The target is a bacterial RNA-binding protein.

Target sequence: MQYTKTSENPIVITIKKMPISLGQFLKFADLVQDGVEAKIVILQGEVKVNDSIETRRGRKLYPKDTVVFRDKTMLLVTGTCP

Starting antibody Fv, HC then LC, each chain numbered sequentially: VH: QVQLQESGPGLVAPSQSLSITCTVSGFDLSKVALNWVRQPPGKGLEWLGMIVVNDIIEYNSALKSRLSISKDNSKSQVFLKMNSLHTDDTARYYCARFSLTDPSYWGQGTTLTVSS VL: DIVLTQSPASLSASVGETVTITCRASGNVRRYVAWYQQKQGKSPQLLVYYTSKLEDGVPSRFSGSGSGTQYSLKINSLQPEDFGSYYCQHAFFLQGTFGGGTKLEIK

Nothing here rests on measured binding; every structure and every effect described is a computed prediction.

The first variant combines three swaps in the parent: HC S99K and HC D102K in CDR-H3, and LC L94W in CDR-L3. In the parent, HC S99 hydrogen-bonds target E46, while HC D102 sits near target E46 and D71, a like-charge pairing. LC L94 packs against target I40, L43 and Q44, and its backbone hydrogen-bonds Q44. The variant is a far poorer predicted binder, and the parent stays. No dependable pose emerges, so the new contacts cannot be read. Lysines near acidic residues are not an obvious clash; tryptophan's bulk at LC 94 may be a problem, but nothing isolates it.

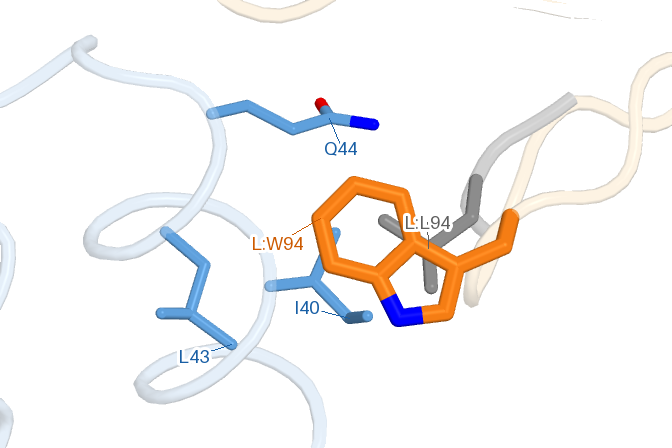
Close-up of LC L94W, with the old side chain gray, the new one orange and target residues I40, L43 and Q44 blue. Each close-up shows one of several predicted models, with close polar atoms joined by dashes; the text follows the consensus of the predictions, so the two can differ.

The next variant carries HC V52N in CDR-H2 with LC R30N and LC Y32R in CDR-L1. HC V52 only grazes target Q44. LC R30 forms a salt bridge with target D34 and lies against Q33 and E37; LC Y32 hydrogen-bonds E37 and packs against E37 and V41. Predicted affinity is far lower, and the parent is kept. The modelled pose is too uncertain to show replacement contacts. One likely factor is that neutral asparagine at LC 30 cannot keep the charge pairing with D34.

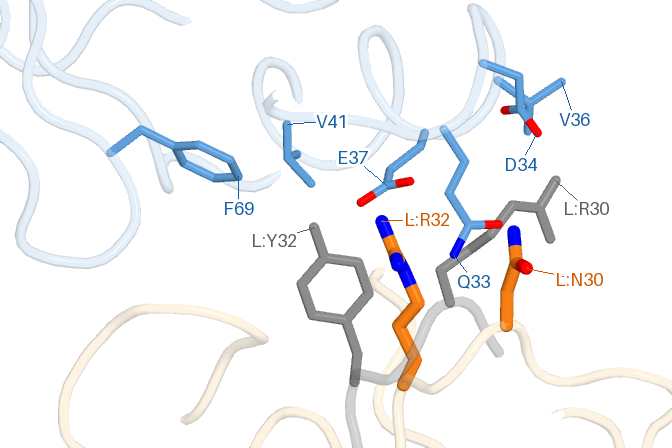
Close-up of LC Y32R and LC R30N, laid onto the earlier design's pose, with target residues Q33, D34, V36, E37, V41 and F69.

HC S99A, LC Y32R and LC F93I are then tried together. HC S99 hydrogen-bonds target E46, LC Y32 bonds and packs against E37 and also covers V41, and LC F93, in CDR-L3, lightly touches V36 and I40. Computed binding goes down sharply, so none of the three is carried forward. Again the model gives no reliable placement. Alanine at HC 99 has no polar side chain to bond E46, which may contribute, though the swaps are not separated.

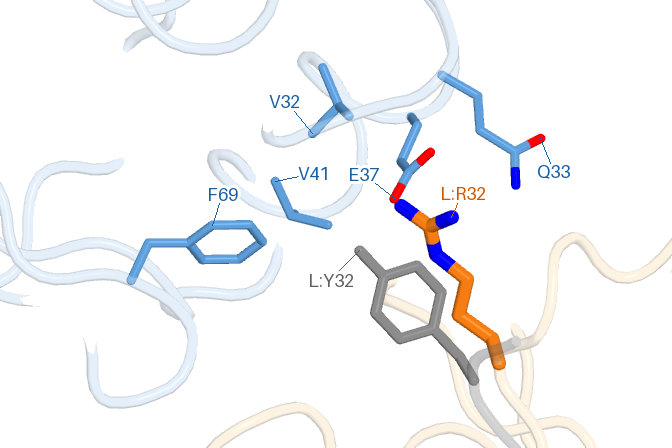
Close-up of LC Y32R, laid onto the earlier design's pose, with target residues V32, Q33, E37, V41 and F69.

Another variant joins HC V53A in CDR-H2 to HC L100P and HC D102R in CDR-H3. HC V53 packs against target T55; HC L100 packs against V41 and E46 and makes a backbone hydrogen bond to E46; HC D102 faces the acidic E46 and D71. The modelled interaction is about as strong as before, and the parent stays. HC A53 still reaches T55. HC P100 keeps E46 but loses V41 and the backbone bond, while HC R102 forms a salt bridge with E46. Elsewhere, HC K31 bonds S52, and LC R30 trades packing against E37 for a salt bridge. The gained charge pairing may offset the lost packing.

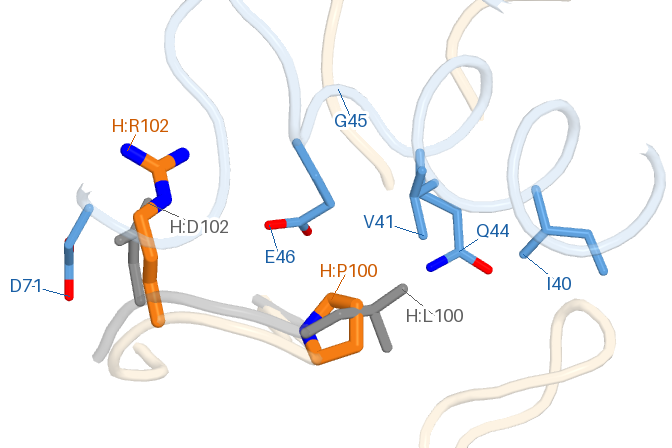
Close-up of HC L100P and HC D102R, with target residues I40, V41, Q44, G45, E46 and D71.

HC K31D in CDR-H1, HC T101F in CDR-H3 and LC F93A in CDR-L3 form the next set. HC K31 packs against target I53 and its side chain bonds that residue's backbone. HC T101 bonds E46 and packs against F69 and R70; LC F93 makes slight contact with V36 and I40. Predicted affinity hardly moves, and the parent is retained. HC D31 merely brushes I53, HC F101 keeps F69 and R70 but not the E46 bond, and LC A93 grazes I40 and Q44. LC Y32 gains a bond to R70, while HC I56 loses L43 and LC Y50 its packing on R70. Retained aromatic packing at HC 101 may help balance the losses.

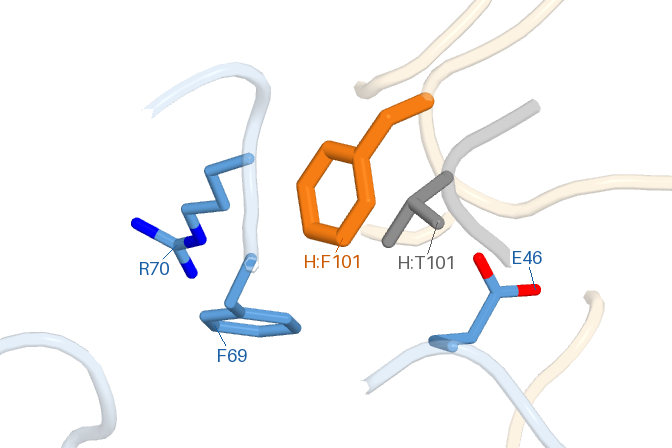
Close-up of HC T101F, with target residues E46, F69 and R70.

The following variant has HC D102K, LC Y49H in the framework and LC L94T. HC D102 lies near like-charged target E46 and D71, LC Y49 grazes D71, and LC L94 packs against I40, L43 and Q44 with a backbone bond to Q44. As a predicted binder it is roughly the parent's equal, so the parent remains. HC K102 and LC H49 show no lasting target contact, and LC T94 only skims I40 and Q44. LC Y32 gains a bond to R70. Removing the like charge at HC 102 may compensate for the smaller, more polar residue at LC 94.

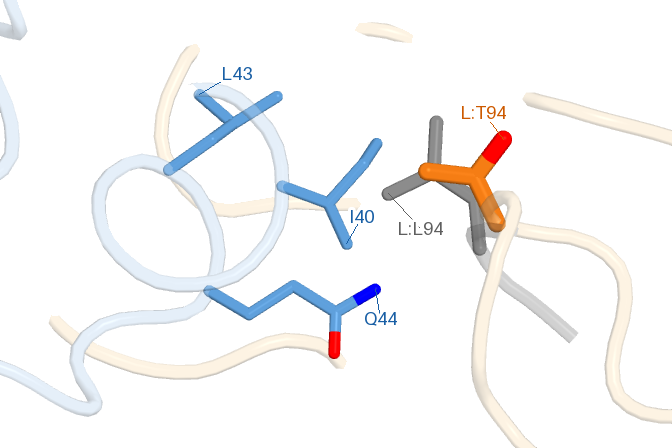
Close-up of LC L94T, with target residues I40, L43 and Q44.

HC T101F is next made alone. The threonine hydrogen-bonds target E46 and packs against F69 and R70. Computed binding stays about level, and the swap is not carried forward. HC F101 keeps F69 and R70 without the E46 bond, and the pose shifts. HC K31 now reaches D51, HC V52 reaches Q44, and HC I56 moves from L43 to T55; HC S99 loses its E46 bond and HC L100 loses V41. The phenylalanine's aromatic surface probably makes up for the lost polar contact.

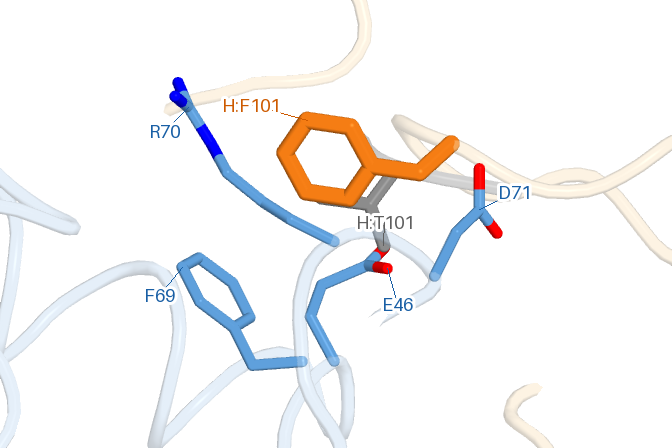
Close-up of HC T101F, with target residues E46, F69, R70 and D71.

HC T101S, also made alone, replaces the same E46-bonding, F69- and R70-packing threonine with a smaller hydroxyl residue. There is no real change in predicted affinity, and the parent stays. HC S101 only lightly meets E46, F69 and R70. In this parent, the threonine's side-chain contacts seem to add little to the prediction.

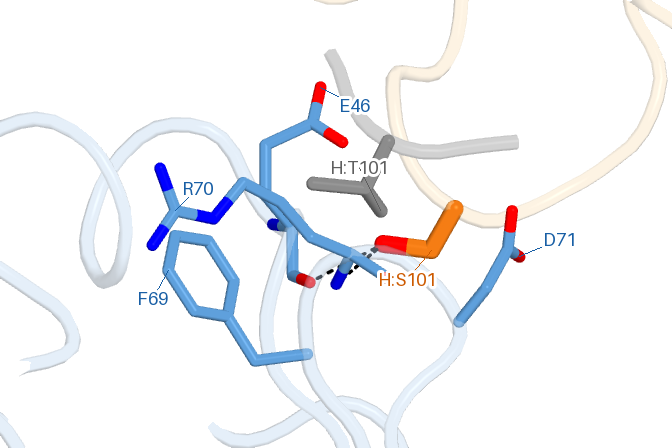
Close-up of HC T101S, with the old binder laid onto the new pose and target residues E46, F69, R70 and D71.

Three light-chain swaps follow: LC Y50E in CDR-L2, with LC A91L and LC L94F in CDR-L3. LC Y50 bonds and packs against target R70, LC A91 makes a backbone bond to Q44, and LC L94 packs against I40, L43 and Q44 with its own backbone bond to Q44. This is a better predicted binder, and all three swaps enter the new parent. LC E50 keeps its packing on R70 and adds a salt bridge, LC L91 grazes Q44, and LC F94 covers the same three residues as leucine did. HC V52 and HC L100 gain Q44, LC Y32 bonds R70, and HC I56 loses L43. An acidic residue facing R70 is a plausible contributor, but the swaps are not tested apart.

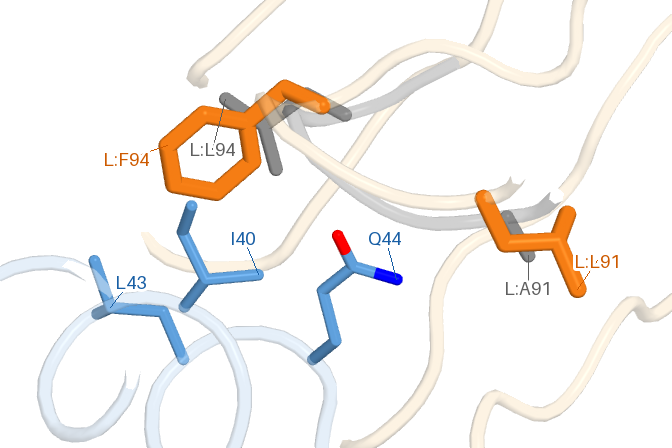
Close-up of LC L94F and LC A91L, with target residues I40, L43 and Q44.

On this parent, HC A33P is made alone in CDR-H1, where the alanine barely meets target Q44. The modelled interaction gets stronger, and HC P33 is carried forward. The proline packs against G45. HC K31 gains packing and a backbone bond to K48, plus a side-chain bond to the backbone of D51, but leaves I53; HC V53 loses L43 and T55. Proline's larger nonpolar side chain may account for the new G45 contact.

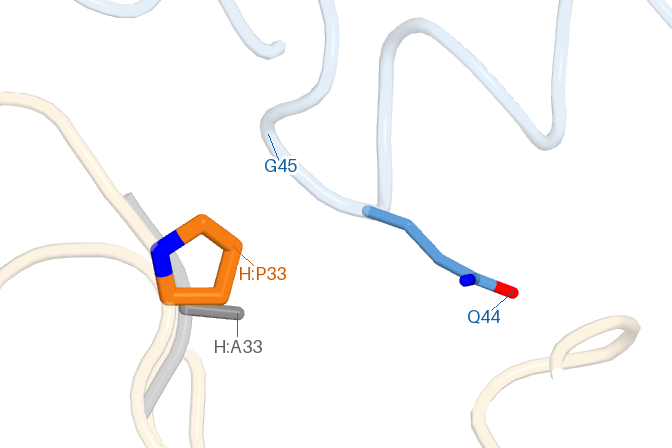
Close-up of HC A33P, with the old binder laid onto the new pose and target residues Q44 and G45.

HC K31D, HC L100P and LC F94L are now combined. HC K31 has the K48 and D51 contacts just described, HC L100 packs against target V41 and E46 with a backbone bond to E46, and LC F94 packs against L43 and Q44 with a backbone bond to Q44. The result is a much poorer predicted binder, and the parent stands. Its pose is too unsettled to interpret. Aspartate at HC 31 would bring a like charge towards D51, a possible but unproven cause.

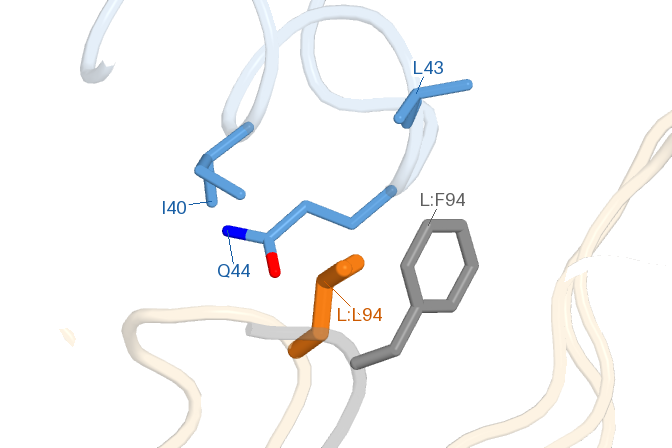
Close-up of LC F94L, with target residues I40, L43 and Q44.

HC L100T and LC F94L are next joined by LC T51S in CDR-L2. HC L100 and LC F94 start from the contacts just given; LC T51 has no steady target contact. Predicted affinity is higher, and all three swaps are adopted, returning LC 94 to leucine. HC T100 keeps its backbone bond to E46 but not the packing, LC S51 remains without contact, and LC L94 preserves the phenylalanine's contacts. HC F27 now packs against Y3, while the backbones of HC S99 and HC T101 bond K5 and E46. HC K31 loses packing on K48, HC V53 on I53 and HC T101 on R70. A smaller, more polar residue at HC 100 may suit the area near E46, but the gain belongs to the set.

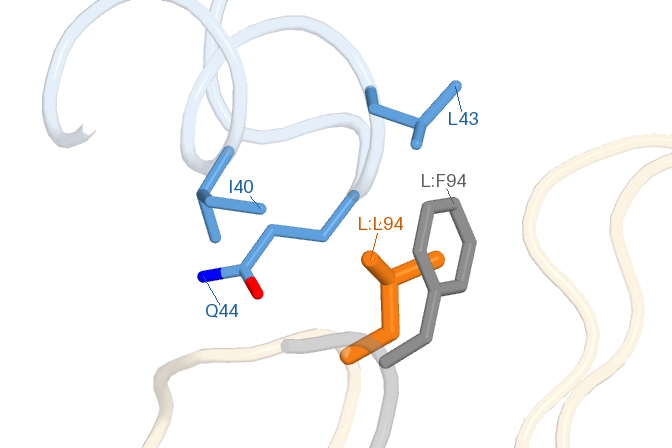
Close-up of LC F94L, with target residues I40, L43 and Q44.

HC S30L in CDR-H1, HC M50I in CDR-H2 and LC F92Y in CDR-L3 come next. HC S30 and HC M50 lightly touch target I53 and Q44 respectively; LC F92 packs against E37 and I40. Computed binding falls a long way, and the parent is unchanged. No trustworthy contacts replace the old ones. Tyrosine's added polarity may fit poorly beside I40, though either heavy-chain swap could also matter.

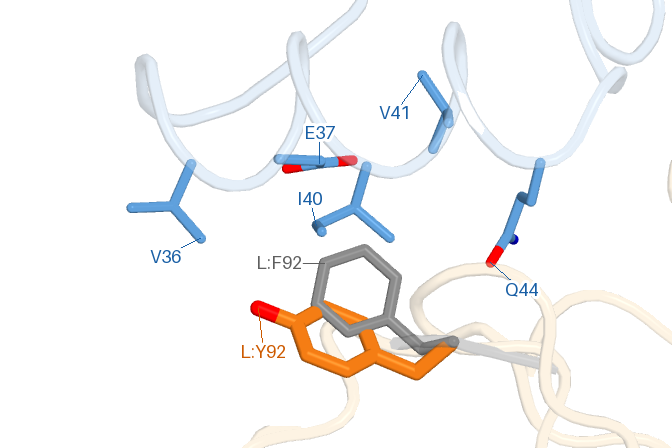
Close-up of LC F92Y, laid onto the earlier design's pose, with target residues V36, E37, I40, V41 and Q44.

A CDR-L3 variant combines LC F92V, LC F93W and LC L94F. LC F92 packs against target E37 and I40, LC F93 against I40, and LC L94 against L43 and Q44 with a backbone bond to Q44. It is a far poorer predicted binder, so the parent remains. LC V92 keeps only I40; LC W93 spreads over V36, K39, I40 and L43 and gains a backbone bond to Q44; LC F94 keeps L43 and its backbone bond. The pose shifts: HC K31 packs on K48 but loses its backbone bond there, HC V52 exchanges Q44 for I53, HC T101 gains R70, and HC F27 loses Y3. Valine's smaller surface may explain the lost E37 contact, but the contacts do not account for so large a drop.

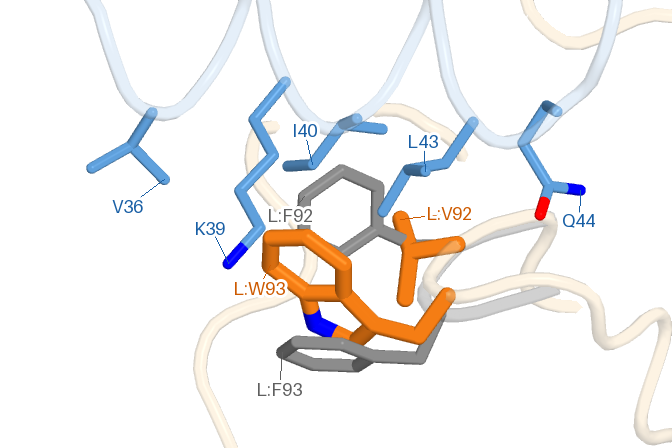
Close-up of LC F93W and LC F92V, with the old binder laid onto the new pose and target residues V36, K39, I40, L43 and Q44.

HC V52T, HC T101W and LC L94P are tried together. HC V52 packs against target Q44 and LC L94 against L43 and Q44, with a backbone bond to Q44. HC T101 is now richly connected: its backbone bonds K5 and E46, its side chain bonds E46 and the backbones of E46 and R70, and it packs against V68 and F69. The modelled interaction weakens greatly, and the parent is kept. HC T52 packs against L43 and T55 and bonds T55. HC W101 bonds the backbone of G45 and spreads over E46, V47, K48, I53 and V68, while LC P94 has no steady contact. LC R30 and LC Y32 gain bonds to Q33 and R70, but HC F27, HC K31 and HC P33 lose Y3, the K48 backbone bond and G45. Tryptophan's size may force the shift, though LC P94 also gives up contacts.

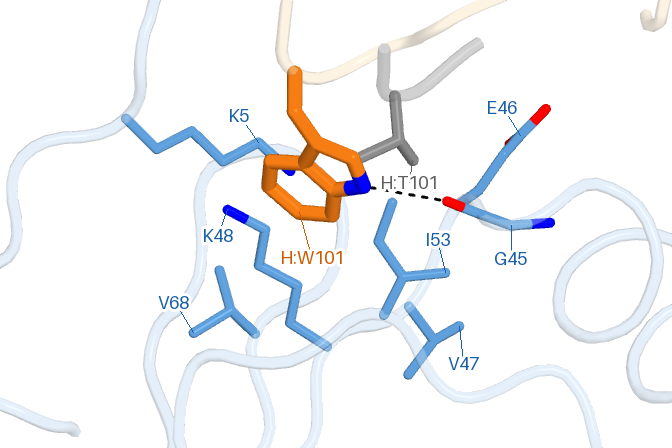
Close-up of HC T101W, with the old binder laid onto the new pose and target residues K5, G45, E46, V47, K48, I53 and V68.

The next set is HC V52N, HC S99I and LC L91F. HC V52 packs against target Q44; HC S99 bonds K5 through its backbone and E46 through its side chain; LC L91 makes a backbone bond to Q44. Predicted affinity is far lower, and nothing is carried forward. The model finds no stable answer for the new contacts. Isoleucine cannot supply a side-chain hydrogen bond to E46, a possible share of the loss.

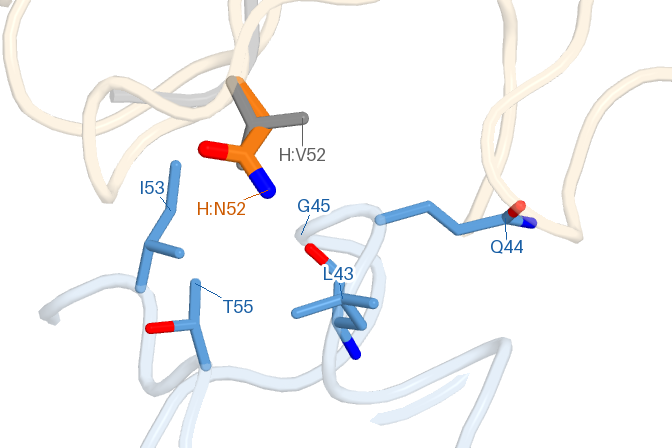
Close-up of HC V52N, laid onto the earlier design's pose, with target residues L43, Q44, G45, I53 and T55.

HC P33A, HC Y105D in CDR-H3 and LC Y32W make up another variant. HC P33 packs against target G45 and I53, HC Y105 has no steady target contact, and LC Y32 bonds E37 while packing against E37 and V41. Computed binding drops heavily, leaving the parent in place. HC A33 only brushes Q44 and HC D105 remains without contact. LC W32 keeps the packing but not the E37 bond. HC F27 loses Y3, and the backbone bonds from HC K31 to K48 and HC S99 to K5 disappear. Loss of proline's nonpolar surface and tyrosine's polar contact may both contribute.

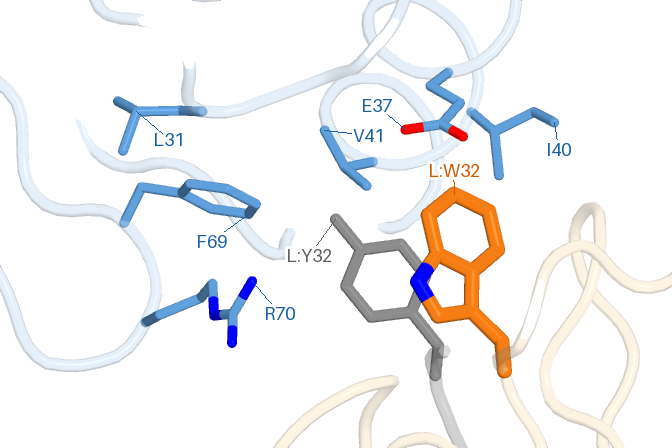
Close-up of LC Y32W, with target residues L31, E37, I40, V41, F69 and R70.

The overall best is therefore the parent carrying HC A33P, HC L100T, LC Y50E, LC T51S and LC A91L, with leucine at LC 94. It is a far better predicted binder than the starting design.

Final design, HC then LC: VH: QVQLQESGPGLVAPSQSLSITCTVSGFDLSKVPLNWVRQPPGKGLEWLGMIVVNDIIEYNSALKSRLSISKDNSKSQVFLKMNSLHTDDTARYYCARFSTTDPSYWGQGTTLTVSS VL: DIVLTQSPASLSASVGETVTITCRASGNVRRYVAWYQQKQGKSPQLLVYESSKLEDGVPSRFSGSGSGTQYSLKINSLQPEDFGSYYCQHLFFLQGTFGGGTKLEIK

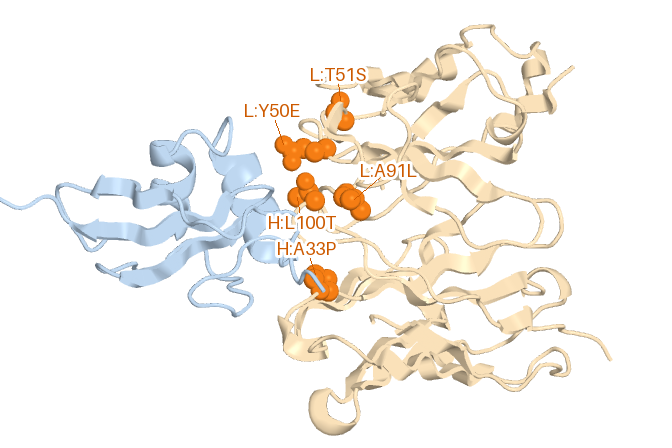
The whole final complex, with the target pale blue, the binder pale orange and the side chains that differ from the start shown as orange spheres.

For this target, the predictions favor a light chain that joins nonpolar packing to matched charge. LC F92 and LC F93 cover I40, and LC L94 covers L43 and Q44. Leucine and phenylalanine at LC 94 both occur in improved sets, although phenylalanine also occurs in a much poorer one; tryptophan and proline appear only in poor sets. LC Y32 combines packing with a bond to E37, and the sets replacing it with arginine or tryptophan all fare far worse. Basic LC R30 suits D34, and acidic LC E50 suits R70, though neither effect is isolated.

On the heavy chain, HC P33 has the clearest support because its gain comes from a single swap. A small polar residue at HC 99 can bond E46, and a nonpolar one at HC 52 can pack against Q44; every set changing either is far poorer, always with other swaps present. HC T100 belongs to an improved set. HC T101 tolerates serine or phenylalanine in the starting design, but its fuller bonding in the final one argues for caution with bulk. HC D102 tolerates basic replacements early on, yet finally pairs with K48, so its best charge may depend on the pose. The predictions advise against removing several of these contacts at once.